Reading a minibinder interface through its substitutions

The starting design is an 88-residue helical minibinder that lays its third and fourth helices against a helical surface of its target, maestro heat-like repeat family member 5 from Anomalospiza imberbis, possibly a single domain of that protein. Nothing here rests on binding measurements; every structure and effect is predicted.

Target sequence: MLRSFFLPFIQDNSHVQLLSILLFQTLVSLPLEKEEKALKTHVRQSLLPLFFHCHDENQHVAQVSQETLLCVAEFLKRRDLQKLVKNKKLWKFTECLLADDRSRAAEHLRRALQYLDSPQQSLREEAIRFIGMAGQHLRGKKEELQLICEGE

Starting binder sequence: MSELERVEKRADEVLEKVAKTEDEKEKTKLVYEASEEFDKIGEKTSDEDVILLLFEFFGKLLDLVENFKAKEEVIKKGKKIVEDLLAR

Here is the predicted structure of the unmutated complex.
Amino acid sequence: MLRSFFLPFIQDNSHVQLLSILLFQTLVSLPLEKEEKALKTHVRQSLLPLFFHCHDENQHVAQVSQETLLCVAEFLKRRDLQKLVKNKKLWKFTECLLADDRSRAAEHLRRALQYLDSPQQSLREEAIRFIGMAGQHLRGKKEELQLICEGE
Amino acid sequence: MSELERVEKRADEVLEKVAKTEDEKEKTKLVYEASEEFDKIGEKTSDEDVILLLFEFFGKLLDLVENFKAKEEVIKKGKKIVEDLLAR
Repeated sequence: MLRSFFLPFIQDNSHVQLLSILLFQTLVSLPLEKEEKALKTHVRQSLLPLFFHCHDENQHVAQVSQETLLCVAEFLKRRDLQKLVKNKKLWKFTECLLADDRSRAAEHLRRALQYLDSPQQSLREEAIRFIGMAGQHLRGKKEELQLICEGE
Repeated sequence: MSELERVEKRADEVLEKVAKTEDEKEKTKLVYEASEEFDKIGEKTSDEDVILLLFEFFGKLLDLVENFKAKEEVIKKGKKIVEDLLAR
């Protein structure tokens, strides 16, 4: 329930967006919740939205998103993702997300589809870039494409 | 030559031409023309691999664009291609 309360990250009001991300950061930092398997799955779903909001036009949202993304990567024991975020390796980060198993890649694509409706050009731009990478990854993989289309 | 191969070859030609164009006004014109051309391909094709290639194309085209209005055009057409796929 608490995990679902903080999603989706797409908020029209920057103050609400900032608070939602800060509350999520606090949730991820709680020691008791780190052991729950369902929480880890939910937290993985936050990787892409947090990555997009690193490009938020509101500088406070962007800063907190970057901090939270690092916290999430640490929670998931993903040194590779931590390194990519710290070194600003944008394309490699999205490649790693797409290289996850089929269901997680499809879920990340569905999240990116939501960001195509963002009022911010920067977020729409990042969503198109991610979708372009996904197109390259998904070509010739009809089973993965079918999951995305049906999952809408 | 398959539809996918024809579209891929045309996409590569267009991306190369845009990338080589240094004049910003001419580049912007090429970007609008390319966006229209590939939007029409997306409207007519029934091949899902061609549609996914169009995702790749608009993502790559966006990386070549600096002009705000031209970026908006690329984003608009890329979004339309995704929405059209999901409507099928």

On helix 3, binder Leu52, Phe55 and Leu62 cover a stretch of the target from Glu125 to Leu145. On helix 4, binder Ile75, Val82 and Leu86 meet target Ile128, Ile131 and Leu113. Salt bridges surround these contacts: binder Glu8 and Glu56 pair with target Arg139, Asp63 with Arg129, Lys71 with Glu125, Glu72 with Arg124, and Lys79 with Asp117.

All substitutions are in the binder. Each variant is made from, and compared with, the incumbent, the best design so far.

Q: What verdict would you give tyrosine in place of Lys71?

A: Very unfavorable; predicted binding drops sharply. This helix 4 lysine pairs with target Glu125. Tyrosine touches Glu125 and Gln121 but cannot form the salt bridge, and binder Phe68 stops resting against Gln121. The charge probably matters more than added surface.

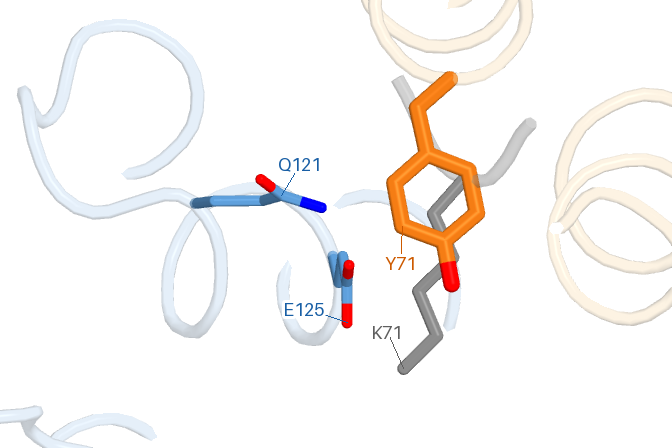
Tyrosine (new, orange) in place of Lys71 (old, gray), with target Gln121 and Glu125 in blue. These views use one predicted model apiece and draw its polar contacts as dashes; the description keeps to bonds found in a majority of the models.

Q: Do lysine in place of Glu8, tryptophan in place of Asp63, methionine in place of Lys79 and leucine in place of Glu83 together help or hurt?

A: They are predicted to hurt badly, and no reliable bound arrangement emerges. Removing Glu83 should relieve repulsion from target Asp117, but the other substitutions remove partners for target Arg139, Arg129 and Asp117. This variant cannot apportion the blame.

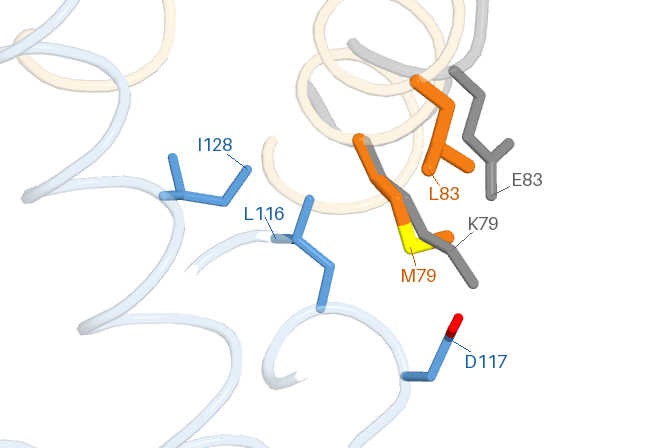
Methionine and leucine in place of Lys79 and Glu83, laid onto the earlier pose near target Leu116, Asp117 and Ile128.

Q: What's the binding verdict on leucine in place of Phe68?

A: Indifferent: no real predicted change. Phe68, on helix 4, lies against target Gln121 and hydrogen-bonds to it through the backbone. Leucine only grazes Gln121, so that contact seems dispensable.

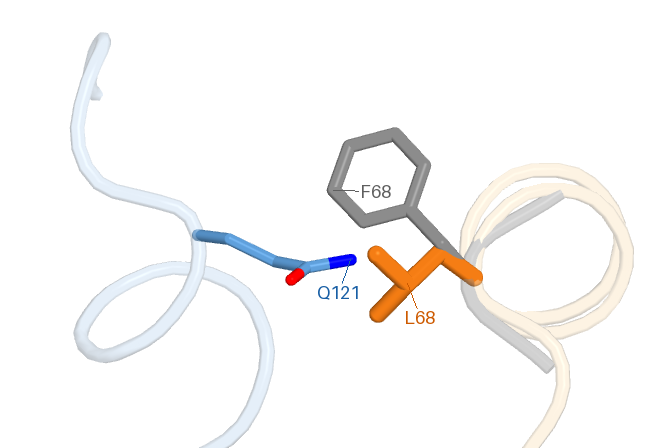
Leucine in place of Phe68 beside target Gln121, with the old binder laid onto the new pose.

Q: What verdict would you give methionine in place of Lys79 alone?

A: Very unfavorable; predicted binding falls steeply, with no trustworthy placement on the target. Lysine lays its hydrocarbon stem against target Leu116 and offers its charged tip to Asp117. Methionine mimics only the stem, suggesting that the charge is essential here.

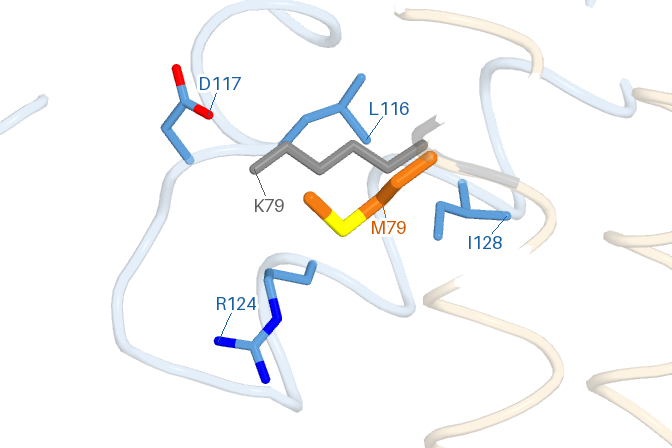
Methionine in place of Lys79, near target Leu116, Asp117, Arg124 and Ile128.

Q: Does glutamate in place of Asp49 help or hurt?

A: It helps in the prediction, and this variant becomes the incumbent. The helix 3 residue keeps its hydrogen bond to the backbone of target Gly140 and now also leans on Arg139, while binder Phe55 gains contact with target Leu109. One extra methylene may give the same charge a more useful reach.

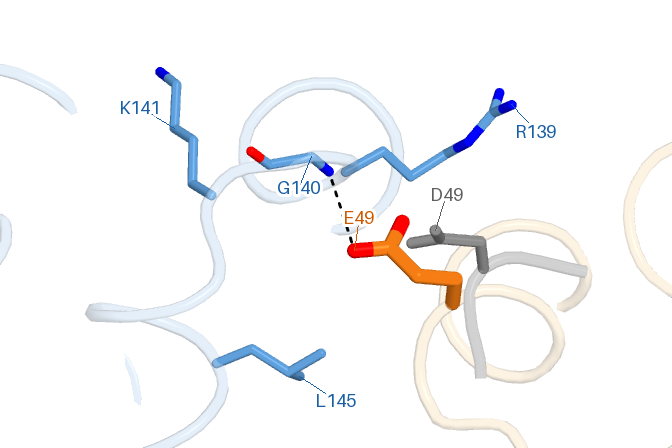
Glutamate in place of Asp49, near target Arg139, Gly140, Lys141 and Leu145.

Q: What's the binding verdict on valine in place of Leu86?

A: Unfavorable: weaker predicted binding. In the incumbent, this leucine near the end of helix 4 nestles against target Leu109, Arg110 and Leu113. Valine touches target Glu152 instead, and binder Leu85 meets target Cys149, while binder Phe55 and Glu83 lose Leu109 and Leu113 respectively. Valine may be too short to hold this patch.

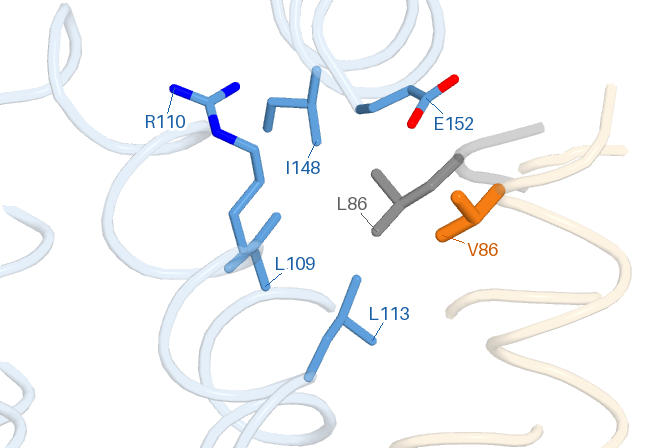
Valine in place of Leu86, with target Leu109, Arg110, Leu113, Ile148 and Glu152.

Q: What verdict would you give threonine in place of Glu49, histidine in place of Glu56, tryptophan in place of Phe58 and leucine in place of Val82?

A: Very unfavorable; modelled binding goes far down. Thr49 loses the hydrogen bond to target Gly140, and His56 the salt bridge to Arg139. The larger Trp58 and Leu82 reach no new partners, and binder Leu52 and Phe55 shed contacts. Losing two acids near Arg139 is a plausible, unisolated cause.

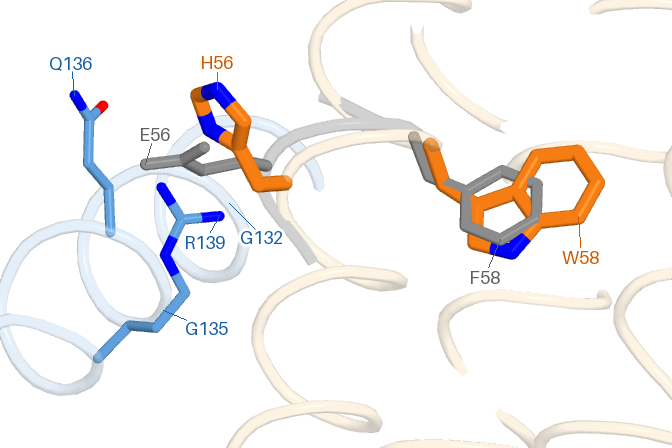
Histidine and tryptophan in place of Glu56 and Phe58, with target Gly132, Gly135, Gln136 and Arg139.

Q: Does leucine in place of Phe55 help or hurt?

A: Neither, by prediction. Phenylalanine spans target Leu109, Ile131 and Gly135, whereas leucine keeps only Ile131, and several helix 4 contacts shift. A smaller hydrophobic side chain apparently suffices, though the incumbent stays.

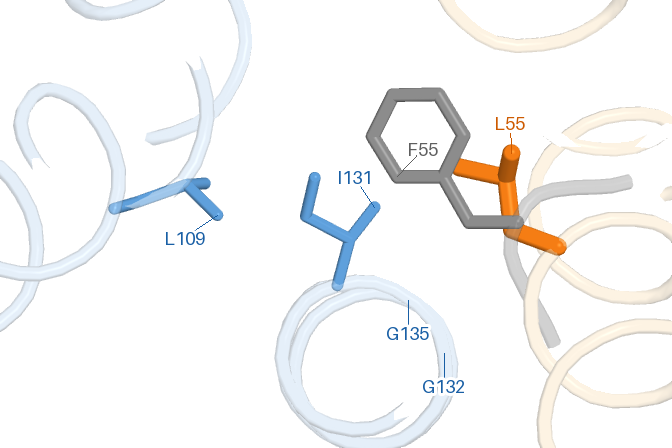
Leucine in place of Phe55, with target Leu109, Ile131, Gly132 and Gly135.

Q: What's the binding verdict on glutamate in place of Leu52?

A: Unfavorable: much weaker predicted binding. Leucine covers target Gly135, Leu138, Arg139 and Leu145. Glutamate retains only Leu138 and Arg139, and forms no salt bridge with the arginine. Placing a charge on this largely nonpolar spot is probably costly.

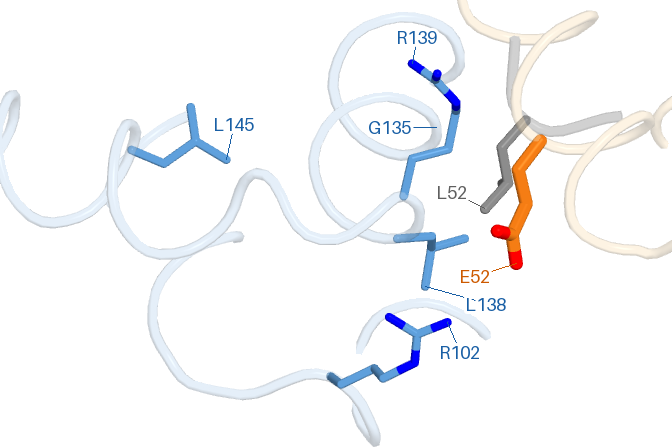
Glutamate in place of Leu52, with target Arg102, Gly135, Leu138, Arg139 and Leu145.

Q: What verdict would you give glutamate in place of Phe55, serine in place of Glu56, tryptophan in place of Leu62 and valine in place of Gly78?

A: Very unfavorable; predicted binding falls far, and the binder finds no dependable position. The variant puts charge where Phe55 meets target Ile131, removes a partner of Arg139, and adds bulk at two positions near Ile128. Any of these could contribute.

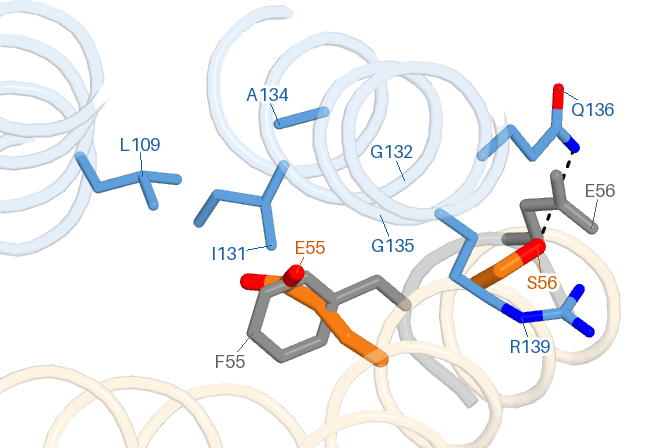
Glutamate and serine in place of Phe55 and Glu56, near target Leu109, Ile131, Gly135, Gln136 and Arg139.

Q: Do tyrosine in place of Leu52, leucine in place of Phe55, histidine in place of Leu62 and alanine in place of Val82 help or hurt?

A: They are predicted to help, giving a new incumbent. Tyr52 covers target Gly135, Leu138 and Arg139; Leu55 covers Ile131 and Gly135; His62 meets Glu125 and Ile128; and Ala82 still reaches Leu113 and Ile131. Binder Asp63 now rests against target Arg129 in place of residue 62. More contacts disappear than appear, including binder Glu72's hydrogen bond to target Gln121, so they do not readily explain the gain.

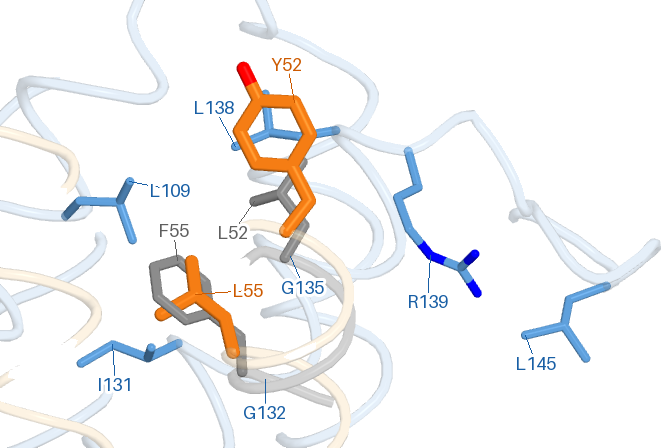
Tyrosine and leucine in place of Leu52 and Phe55, with target Ile131, Gly135, Leu138, Arg139 and Leu145.

Q: What's the binding verdict on valine in place of Phe68?

A: Indifferent: predicted binding holds level. Valine, like leucine earlier, scarcely reaches target Gln121, again suggesting that the ring contributes little.

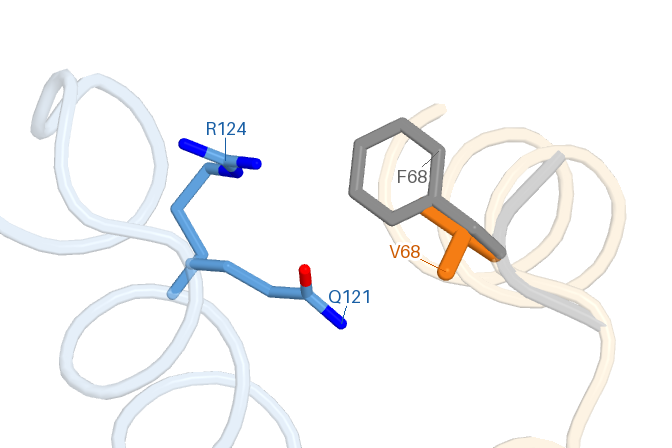
Valine in place of Phe68, near target Gln121 and Arg124.

Q: What verdict would you give isoleucine in place of Tyr52, methionine in place of Leu55, leucine in place of His62 and isoleucine in place of Glu83?

A: Very unfavorable; computed binding drops a long way. Ile52 trades target Leu138 and Arg139 for Leu145, Met55 trades Gly135 for Ile128, and Leu62 keeps the histidine's partners. Ile83 and Ala82 lose target Leu113, and Leu86 loses Ala106 and Arg110. The binder seems to sit differently, with no single substitution clearly responsible.

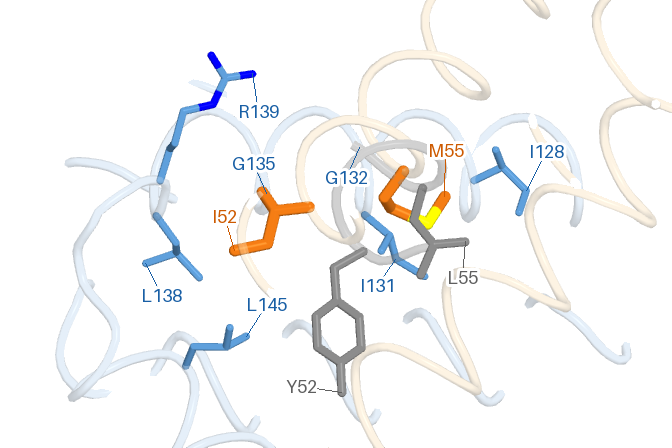
Isoleucine and methionine in place of Tyr52 and Leu55, with target Ile128, Ile131, Gly135, Leu138, Arg139 and Leu145.

Q: Does aspartate in place of Leu55 help or hurt?

A: It is predicted to hurt severely, leaving no credible bound structure. Leucine covers target Ile131 and Gly135, where a carboxylate would likely lose its surrounding water without gaining a countercharge.

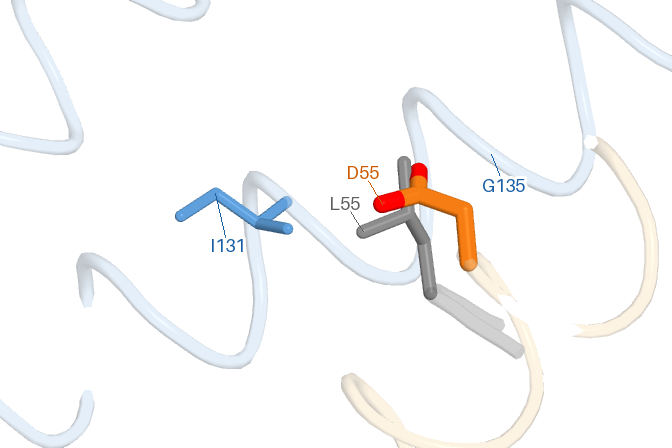
Aspartate in place of Leu55, laid onto the earlier pose beside target Ile131 and Gly135.

Q: What's the binding verdict on tryptophan in place of Glu83?

A: Indifferent: no real change is expected. Both side chains touch target Leu113 from helix 4, so neither the charge nor the large ring seems decisive.

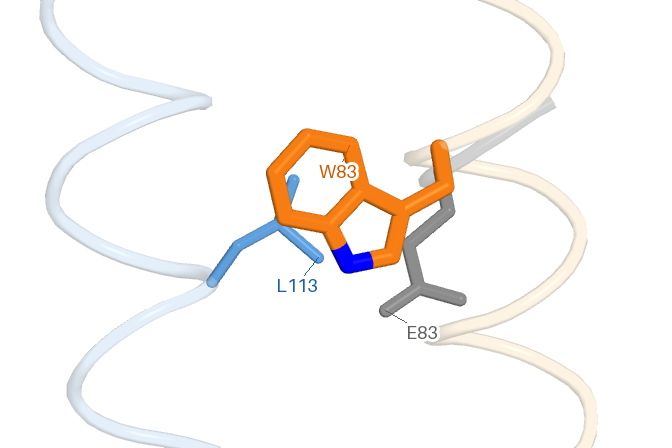
Tryptophan in place of Glu83, beside target Leu113.

Q: What verdict would you give leucine in place of Tyr52?

A: Neutral; predicted binding is flat, and tyrosine stays. Leucine covers the same target residues, Gly135, Leu138 and Arg139. Since leucine at binder position 55 is also neutral alone, the incumbent's gain may come from His62, Ala82 or the combination.

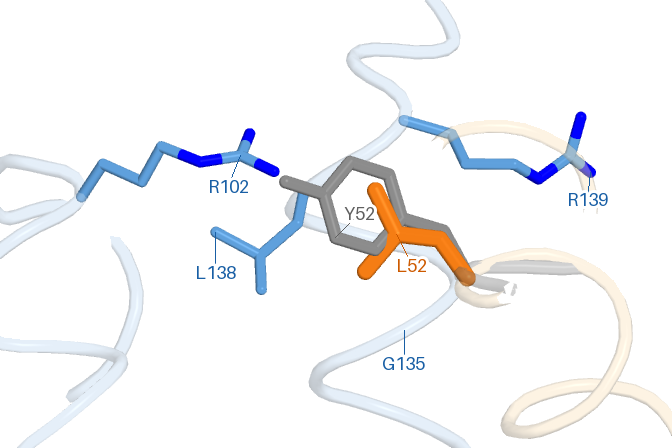
Leucine in place of Tyr52, with target Arg102, Gly135, Leu138 and Arg139.

Q: Do leucine in place of Glu49, proline in place of Glu56, glutamate in place of Ile75 and phenylalanine in place of Leu85 help or hurt?

A: They hurt in the prediction. Leu49 reaches target Lys142, Phe85 gains Leu109 and Leu138, and Glu75 forms a salt bridge with Arg124. However, Glu75 gives up Ile128, while Pro56 loses the Arg139 salt bridge and may distort helix 3. Those costs plausibly outweigh the additions.

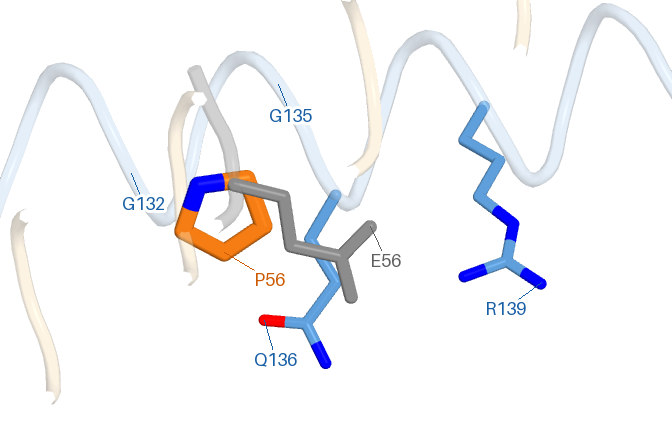
Proline in place of Glu56, with target Gly132, Gly135, Gln136 and Arg139.

Q: What's the binding verdict on serine in place of Thr45?

A: Indifferent: predicted binding is essentially unchanged. This loop position makes no lasting target contact with either side chain.

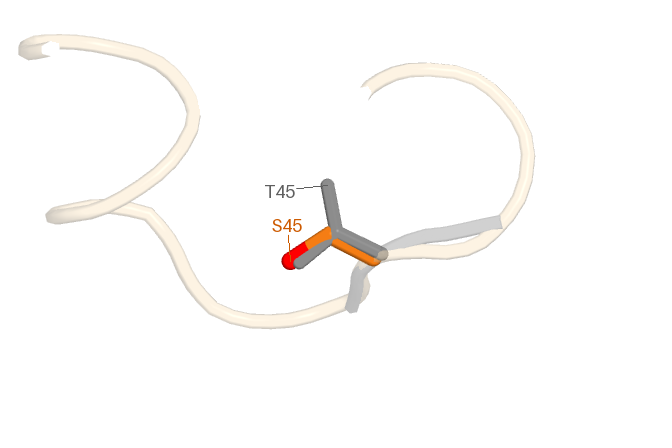
Serine in place of Thr45, with no target residue close enough to draw.

Q: What verdict would you give tyrosine in place of Phe68?

A: Neutral; modelled binding is flat. Tyrosine keeps the contact with target Gln121 and adds a hydrogen bond to Arg124, which perhaps only replaces one with water.

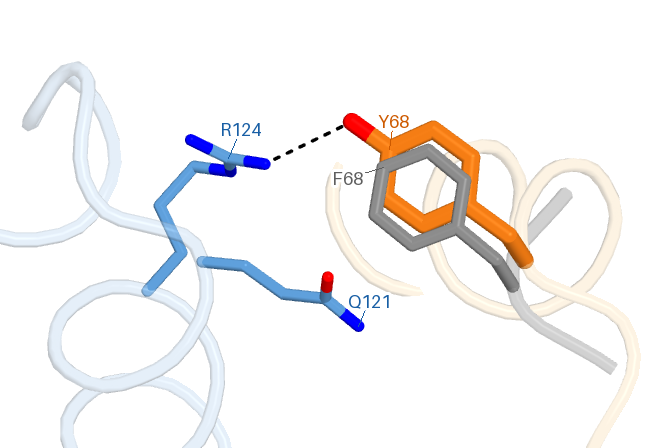
Tyrosine in place of Phe68, with target Gln121 and Arg124.

The best design overall carries Glu49, Tyr52, Leu55, His62 and Ala82. It is predicted to bind far better than the start, with a confidently modelled interface.

Final binder sequence: MSELERVEKRADEVLEKVAKTEDEKEKTKLVYEASEEFDKIGEKTSDEEVIYLLLEFFGKLHDLVENFKAKEEVIKKGKKIAEDLLAR

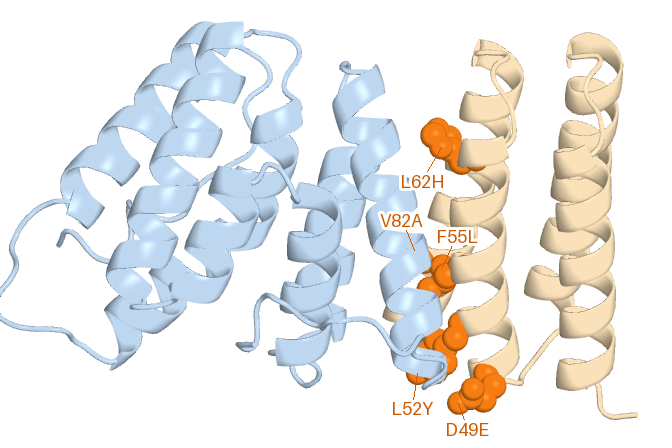
The final complex, with the target pale blue, the binder pale orange and side chains that differ from the start as orange spheres.

For this target, the predictions favor uncharged packing surrounded by complementary charges. Binder position 52 suits leucine or tyrosine over target Gly135 and Leu138, position 55 suits leucine or phenylalanine against Ile131, and position 86 prefers leucine to valine beside Leu109 and Leu113. Binder Ile75 and His62 cover target Ile128 and Ala82 meets Ile131, though none is tested alone.

Among the charges, binder Lys71 and Lys79, facing target Glu125 and Asp117, have the clearest support. Glutamate is favored over aspartate at binder position 49, although it only brushes the target in the final model. Binder Glu8, Glu56, Asp63 and Glu72 pair with target arginines and seem worth keeping, on less direct evidence. Binder positions 45, 68 and 83 tolerate the single substitutions tried. The predictions argue most strongly against acids at positions 52 and 55, and against trading either of those lysines for an uncharged side chain.